The target was a cystatin domain-containing protein from Unionidae.

Target sequence: MARMCGGIGEEMKPTEKVHSMIAEFREEIEQKTGKNFAEFEALKFASQLVAGTNYFIKIKVGPSECIHVRLYEALPHTHEPVKLNAILEGRKIEDAIDYF

Starting minibinder sequence: SFVDELVGASAAEIQDTSRDRVRTMKQSGASAAAIQQLLRDVLRYIRRQIAGLDPADRREVIDWALDVIDDILFEFLGIPPQHPRSANQ

The predicted pose of the binder on its target:
């Protein structure tokens, strides 16, 4: 049996690409949540192959608070920019990454 | 196996990792047959990962994957593309 249900891969340590993506999207995330985060550090991510790739990223935004974001990257040959598609606020550091 | 390394990988990572593995195989003297088998294994893995997508999305992913495979085979083995290039819309 595959280890993952729902098509989301295993939680992994952030890569340089993941760190770069959340830095790129920080302003948009702060605008959409209406917050100016004092902390903003990826802790974990998981990915999902669709017609492209969904990235689900757990971001530490306070001493005991995370948000999860879903970024979408179209297939590589399209050369489309990555997009921010969803934000899940009010998460705890220990919360697992789940589909949203 | 190499496919085990792709578990959880993004489309971009599948593309880049497969290309890099073939480059290493070629540099180490691997046969054309071994390289082709590795790429068939990658395609089979992709087909399994996308089995739950609707048909249009599955076709889009498969067309992309075949383009990637054709590009790798041409670059490292000189094999001409085996199917029409997918249109970029």
């Amino acid at each position: 049996m595959a280890r993952m249900c729902g098509g989301i891969g295993e939680e992994m340590k952030p890569t340089e690409k993941v760190h770069s993506m959340i830095a790129e999207f920080r302003e948009e995330i702060e605008q959409k949540t209406g917050k100016n985060f004092a902390e903003f550090e990826a802790l974990k991510f998981a990915s999902q192959l669709v017609a492209g790739t969904n990235y689900f990223i757990k971001i530490k935004v306070g001493p005991s608070e995370c948000i999860h974001v879903r970024l979408y990257e179209a297939l590589p040959h399209t050369h489309e920019p990555v997009k921010l598609n969803a934000i899940l606020e009010g998460r705890k550091i220990e919360d697992a990454i789940d589909y949203f | 196996s190499f496919v085990d390394e792709l578990v959880g990988a993004s489309a971009a990572e599948i593309q880049d990792t497969s290309r890099d593995r073939v480059r290493t195989m070629k540099q180490s003297g691997a046969s054309a047959a071994a390289i082709q088998q590795l790429l068939r294994d990658v395609l089979r893995y992709i087909r399994r990962q996308i089995a739950g997508l609707d048909p249009a999305d599955r076709r889009e992913v498969i067309d992309w994957a075949l383009d990637v495979i054709d590009d790798i085979l041409f670059e490292f083995l000189g094999i001409p593309p085996q199917h029409p290039r997918s249109a970029n819309q």

All structures and binding effects described here were inferred by computation, and none was observed in an experiment.

## Mutant 1: V7I, L53M, D57E

In the starting binder, which served as the first template, loop residue L53 rested on target V50 and D57 in helix 4 on target A51, while V7 had no stable contact. With V7I, L53M and D57E, predicted affinity fell, and the template was kept. The mutant could not be placed reliably on the target, so the cause remained unclear.

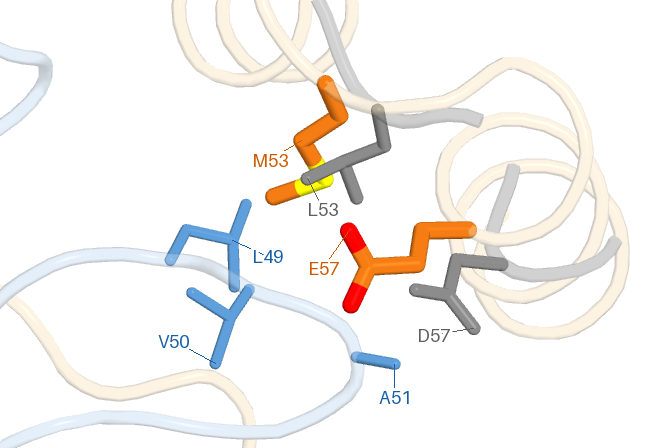
L53M and D57E near target L49, V50 and A51, with old side chains in gray, new ones in orange and target residues in blue. Throughout, dashed lines are the polar contacts of just the one model drawn; the text counts only contacts that most of the models share.

## Mutant 2: G52Y, N88D

G52Y and N88D changed two binder loop residues: G52 had no lasting contact, and N88 grazed target H77. The mutant came out ahead in the prediction and became the template. Y52 lay against target G6 and G7 and hydrogen-bonded to the backbone of target G6 and L49, whereas D88 had no stable partner. The tyrosine was the likelier contributor, since glycines leave the backbone accessible to a flat ring and its hydroxyl.

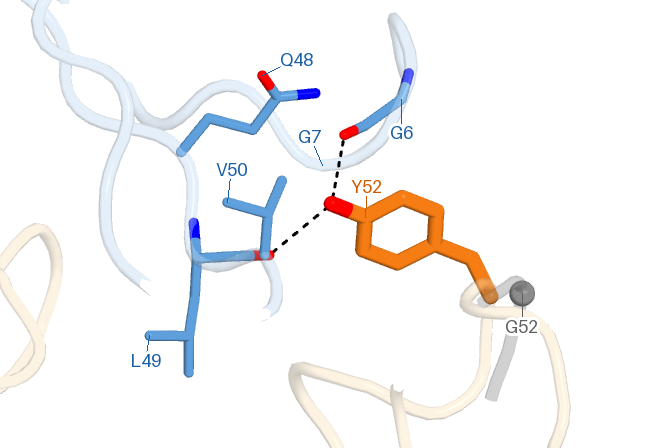
G52Y beside target G6, G7, Q48, L49 and V50.

## Mutant 3: A12S, W64Y

A12S altered a helix 2 residue that brushed target K17, E73 and P76, and W64Y a helix 4 residue seated on target L75, P76 and H77. The pair scored far below the template and was dropped. Both new residues kept the old contacts, though binder Q15 lost its packing against target P76. The contacts explained little, but tyrosine may have covered this patch less fully than the larger tryptophan.

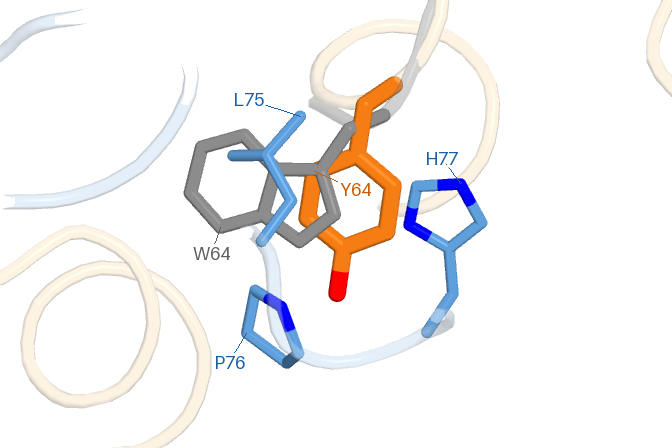
W64Y with target L75, P76 and H77.

## Mutant 4: A11Y, A12S

Here A12S was paired with A11Y in helix 2. Binder A11 had made only a backbone hydrogen bond to target T53, and A12 lightly touched target K17, E73 and P76. Predicted affinity rose, and both mutations entered the template.

Y11 kept the backbone bond, nestled among target L49, G52, L75 and P76, and hydrogen-bonded to the backbone of target V50. S12 now hydrogen-bonded to target K17 and E73. Binder Q49 replaced I50 against target L49, and binder Q15 eased off target P76. The ring probably filled a nonpolar space that alanine had left open, while serine suited the charged pair nearby. The result also pointed to W64Y as the likelier problem in mutant 3.

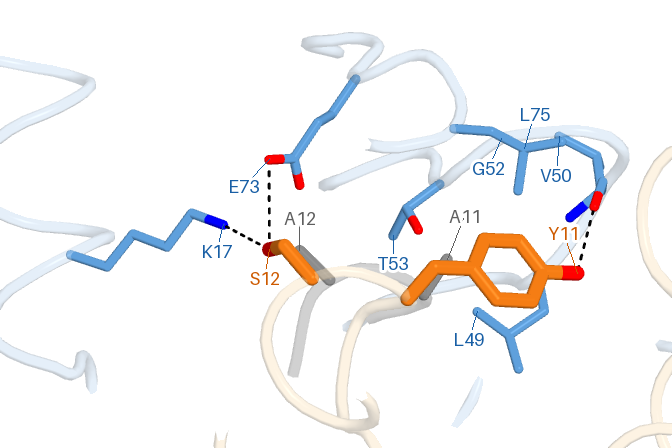
A11Y and A12S among target K17, L49, V50, G52, T53, E73 and L75.

## Mutant 5: L53D, D57E

Binder L53 and D57, which lay against target V50 and A51 respectively, received L53D and D57E. This mutant came out behind in the prediction and was set aside. E57 still reached target A51, but D53 lost target V50, and binder Y52 lost its packing on target G6 and its bond to target L49. New contacts elsewhere, including a hydrogen bond from binder S10 to target K17, did not compensate. A carboxylate was probably a poor neighbor for the nonpolar valine.

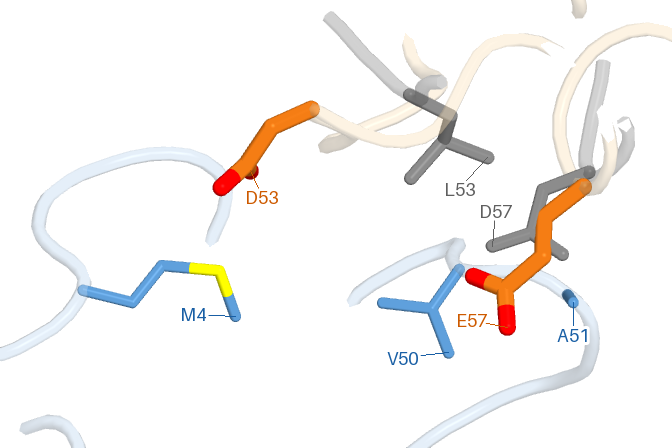
L53D and D57E near target M4, V50 and A51.

## Mutant 6: Y11L, Q15W, W64H

This mutant combined Y11L, Q15W and W64H. Binder Y11 had bridged the target's L49–T53 segment and its L75 and P76, Q15 had grazed target P76, and W64 had covered target L75 to H77. Predicted affinity fell sharply, leaving the template unchanged. L11 retained target L49, G52 and T53 but lost L75, P76 and the bond to V50. H64 no longer reached target H77, and W15 found no stable contact. Shrinking both aromatic residues likely left the target's L75–H77 patch poorly covered.

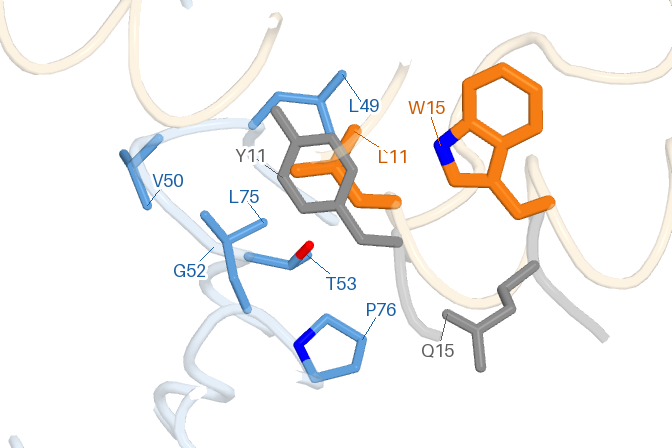
Y11L and Q15W with target L49, V50, G52, T53, L75 and P76.

## Mutant 7: Y11S, Y52V

Y11S and Y52V replaced two binder tyrosines, the first lodged between target L49 and L75, the second lying on target G6 and bonded to the target L49 backbone. The mutant scored far below the template and was discarded. No dependable binding arrangement emerged. Presumably neither short side chain could match a tyrosine's surface or its reach to the target backbone.

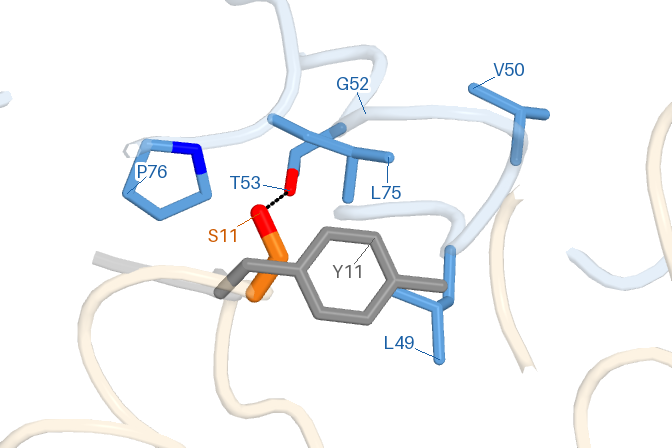
Y11S with target L49, V50, G52, T53, L75 and P76.

## Mutant 8: Y11K, L53G

Y11K changed the binder ring enclosed by target L49, G52, L75 and P76, and L53G the leucine on target V50. In the prediction the pair came out far behind, so the template stayed. The modelled complex was too uncertain to read contacts from. A charge in a nonpolar site, the missing leucine and a more flexible loop could each have contributed.

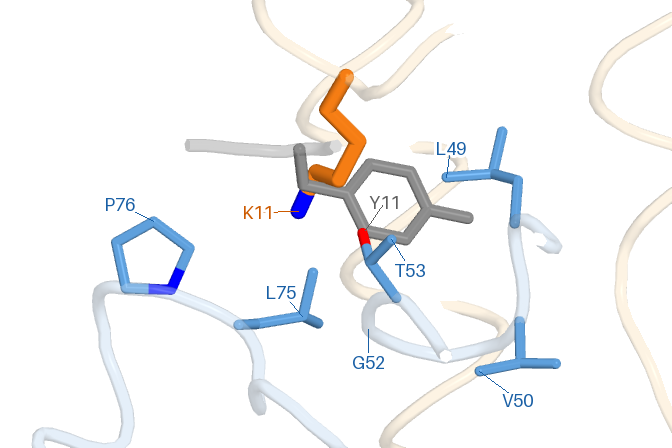
Y11K near target L49, V50, G52, T53, L75 and P76.

## Mutant 9: E13W, Y52F

Before E13W and Y52F, binder E13 in helix 2 skimmed target T15 and K17, while Y52 lay on target G6 and bonded to the target L49 backbone. Predicted affinity fell, and neither mutation was kept. F52 still lay on G6 but lacked the hydrogen bond, and W13 made no lasting contact. This suggested that the tyrosine hydroxyl mattered, although removing a negative charge near target K17 may also have hurt.

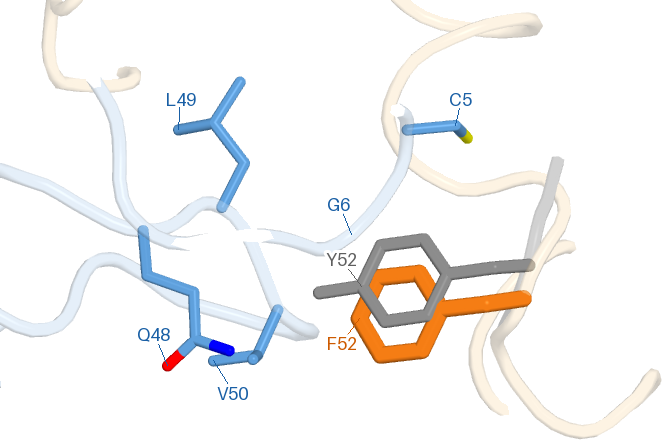
Y52F beside target C5, G6, Q48, L49 and V50.

## Mutant 10: Y11R, S12P

Y11R and S12P altered the start of binder helix 2, where Y11 sat between target L49 and L75 and S12 bonded to target K17 and E73. The mutant scored far below the template, which was retained. Its position on the target was unresolved. Proline has no hydroxyl to offer the charged pair, and arginine probably suited the nonpolar site poorly.

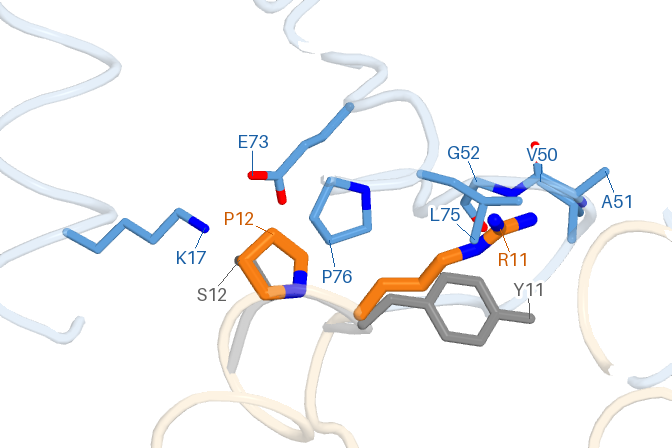
Y11R and S12P, overlaid on the template's pose, with target K17, V50, A51, G52, E73, L75 and P76.

## Mutant 11: S10V, S12N

S10V replaced a binder loop serine that touched target T53 and Y55 and hydrogen-bonded to the latter, and S12N the serine bonded to target K17 and E73. Predicted affinity fell steeply, and the pair was dropped. With no trustworthy complex to inspect, one plausible reading was that these sites favored small hydroxyl side chains over bulkier ones.

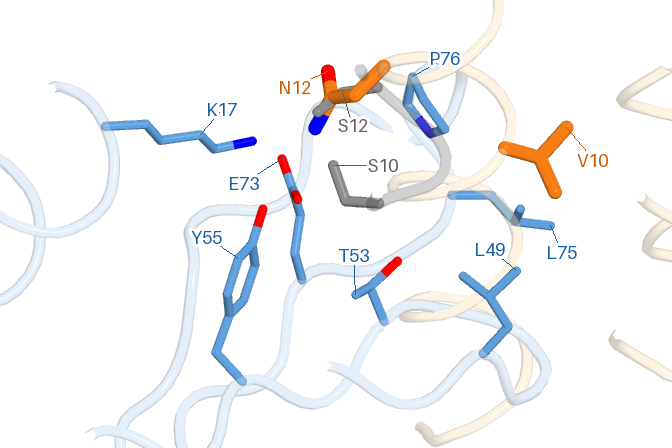
S10V and S12N, superimposed on the template's pose, near target K17, T53, Y55 and E73.

## Mutant 12: Y11A, Q49E

Y11A restored the starting alanine in place of the ring between target L49 and L75, and Q49E changed a binder helix 3 residue that leaned on target L49. The mutant came out behind in the prediction and was not adopted. A11 kept only the backbone bond to target T53, and E49 scarcely reached target L49. Binder Q15 and I50 regained their original contacts, which apparently could not replace the ring, though the new charge may have shared the blame.

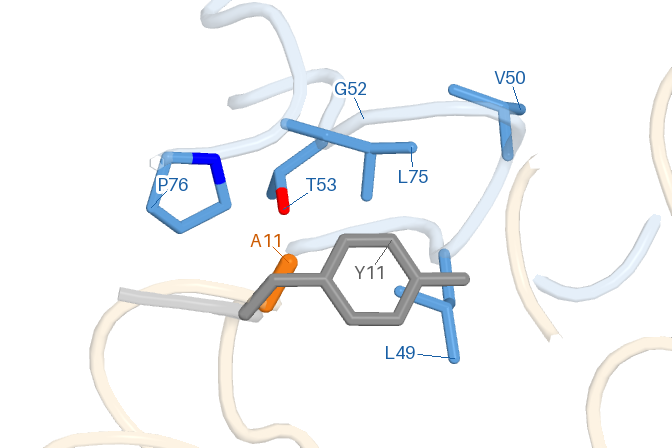
Y11A with target L49, V50, G52, T53, L75 and P76.

## Mutant 13: V7S, S10V

V7S and S10V lay in the binder's first loop, where V7 brushed target M12 and S10 engaged target T53 and Y55. They scored far below the template and were left out. The mutant had no well-defined placement on the target. Both mutants carrying S10V had now fared very poorly, suggesting a need for that serine's hydroxyl or small size, though neither tested it alone.

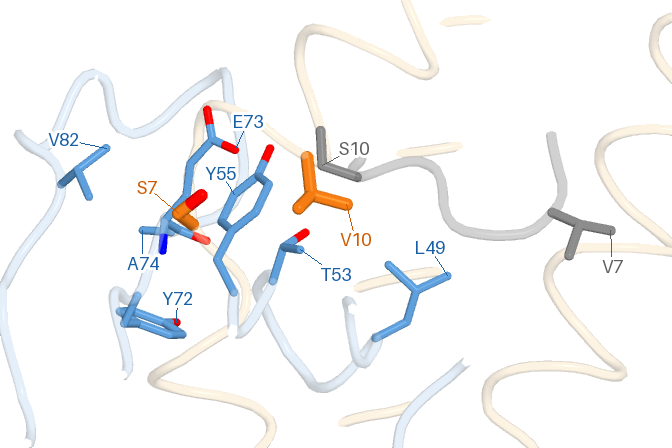
S10V and V7S, laid onto the template's pose, near target L49, T53, Y55 and E73.

## Mutant 14: E5M, V7I, A9M

E5M, V7I and A9M changed peripheral binder residues: E5 in helix 1 had no stable contact, V7 grazed target M12, and A9 grazed target S47 and L49. Predicted affinity rose, and all three joined the template. The new side chains touched the target no more than the old ones had. Nearby, however, binder S10 gained a hydrogen bond to target K17, E13 settled against that lysine, and S12 met target P76. The benefit may have been indirect, through a shift in the loop leading into helix 2.

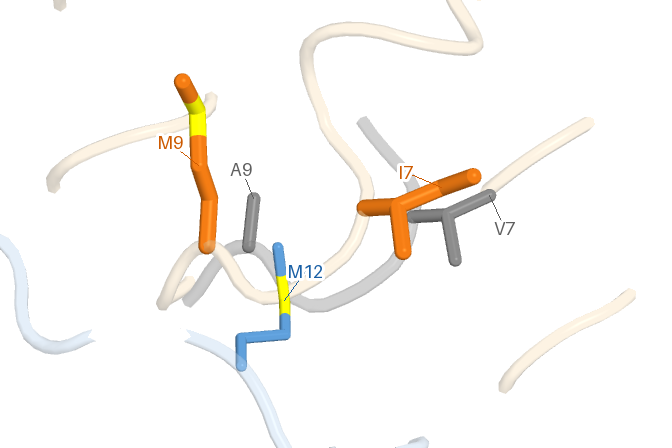
A9M and V7I with target M12.

## Mutant 15: I72L, I79V

I72L in binder helix 4 and I79V in the following loop changed residues with no persistent target contact. The mutant scored about level with the template, which was kept. Neither new residue engaged the target, consistent with conservative changes away from the interface mattering little.

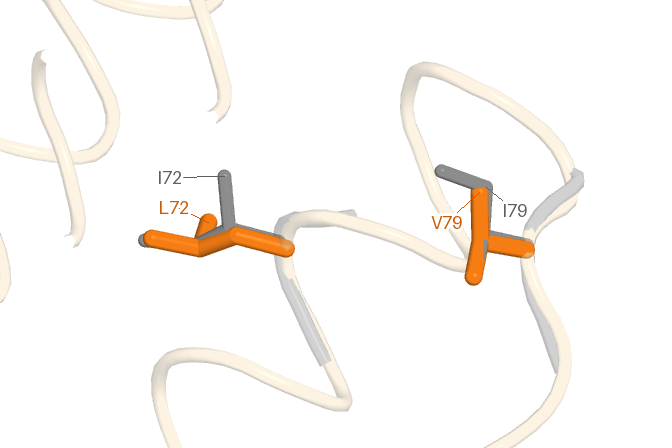
I72L and I79V, with no target residue near enough to draw.

## Mutant 16: I7V, E13H

I7V reverted the binder residue that brushed target M12, and E13H replaced a glutamate that now lay against target K17 and hydrogen-bonded to target Y55. The prediction put this mutant behind, and the template stood. Neither new residue held a contact, binder S10 lost its bond to target K17, and binder Y52 slipped off target G7. Glutamate probably complemented the lysine better than a mostly neutral histidine, although I7V could also have contributed.

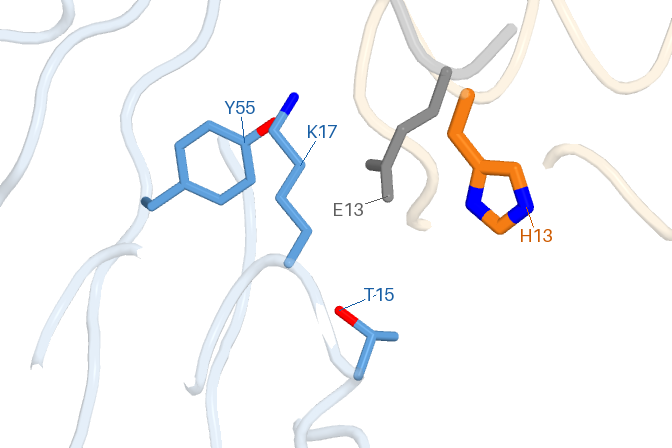
E13H near target T15, K17 and Y55.

## Mutant 17: M9L, Q49W

M9L and Q49W both bordered target L49: binder M9 lightly touched it and target S47, while Q49 rested against it. Predicted affinity fell a long way, and both were rejected. Binder L9 and W49 kept the same contacts, so these did not explain the drop. Tryptophan's bulk or leucine's branching may have been hard to accommodate.

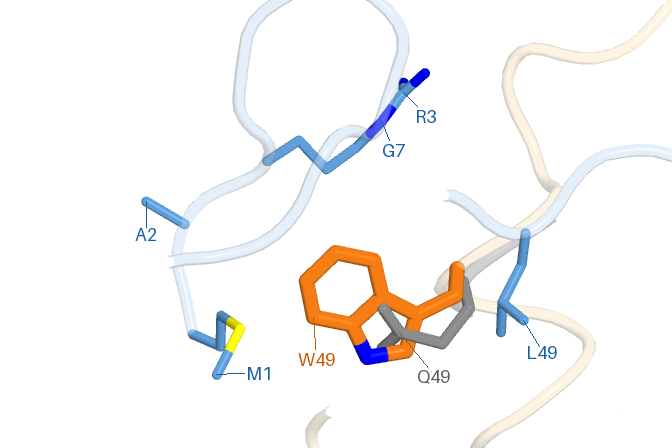
Q49W with target M1, A2, R3, G7 and L49.

## Mutant 18: E13T, L53M

E13T changed the binder's partner for target K17 and Y55, and L53M its partner for target V50. The mutant came out far behind in the prediction and was not carried forward. M53 still met V50, but T13 disengaged. Binder S10, S12 and Y52 lost contacts with target K17, P76 and G7 respectively, while binder Y11 gained packing on target V50 and binder V61 on target L75. The resemblance to mutant 16 implicated the lost glutamate, without clearing L53M.

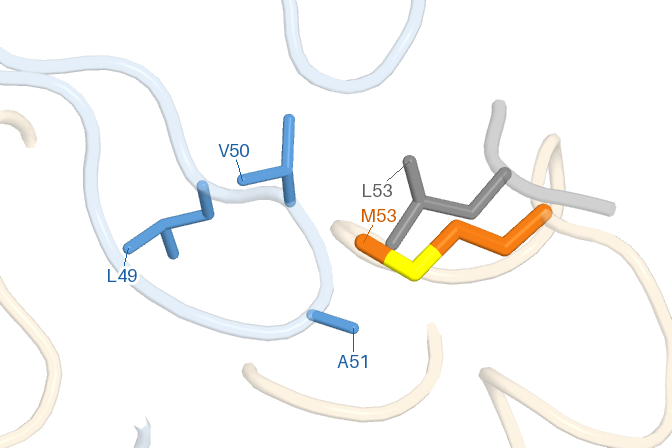
L53M beside target L49, V50 and A51.

## The resulting design

Mutant 14 was the best design overall and scored far above the starting binder in the prediction. It carried E5M, V7I, A9M, A11Y, A12S, G52Y and N88D, and its interface was modelled with confidence.

Final sequence: SFVDMLIGMSYSEIQDTSRDRVRTMKQSGASAAAIQQLLRDVLRYIRRQIAYLDPADRREVIDWALDVIDDILFEFLGIPPQHPRSADQ

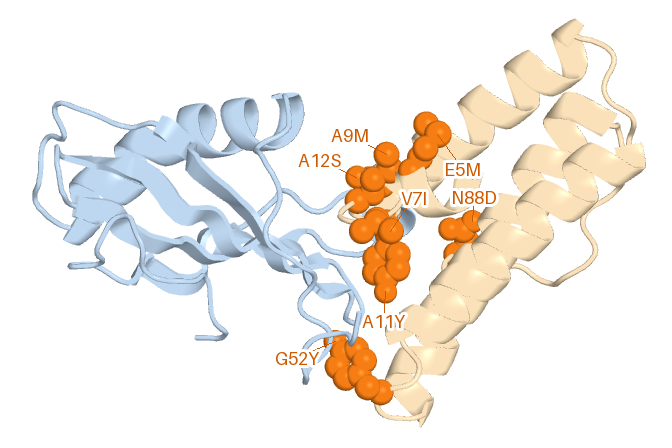
The whole final complex, with the target in pale blue, the binder in pale orange and side chains that differ from the start as orange spheres.

## What the predictions favored

The predictions favored large aromatic residues on the target's nonpolar patches and exposed backbone. Tyrosine at binder position 11 spanned target L49, G52, L75 and P76 while bonding to the V50 backbone. Tyrosine at 52 covered target G6 and G7 and bonded to the nearby backbone, and tryptophan at 64 covered target L75 to H77. Supporting contacts came from binder Q49 on target L49, L53 on target V50, D57 and V61 on target A51, E60 on target L75, and A87 on target H77.

Around target K17, Y55 and E73, the preference was polar: small hydroxyl side chains at binder positions 10 and 12, and glutamate at 13. Backbone hydrogen bonds from binder G8 and Y11 to target S47 and T53 anchored this stretch.

Because mutations always came in groups, individual preferences remained inferences. On that basis, the predictions argued against small, aliphatic or charged residues at binder position 11, smaller rings at 64, loss of the hydroxyl at 52, tryptophan at 49, and replacement of S10, S12, E13 or L53.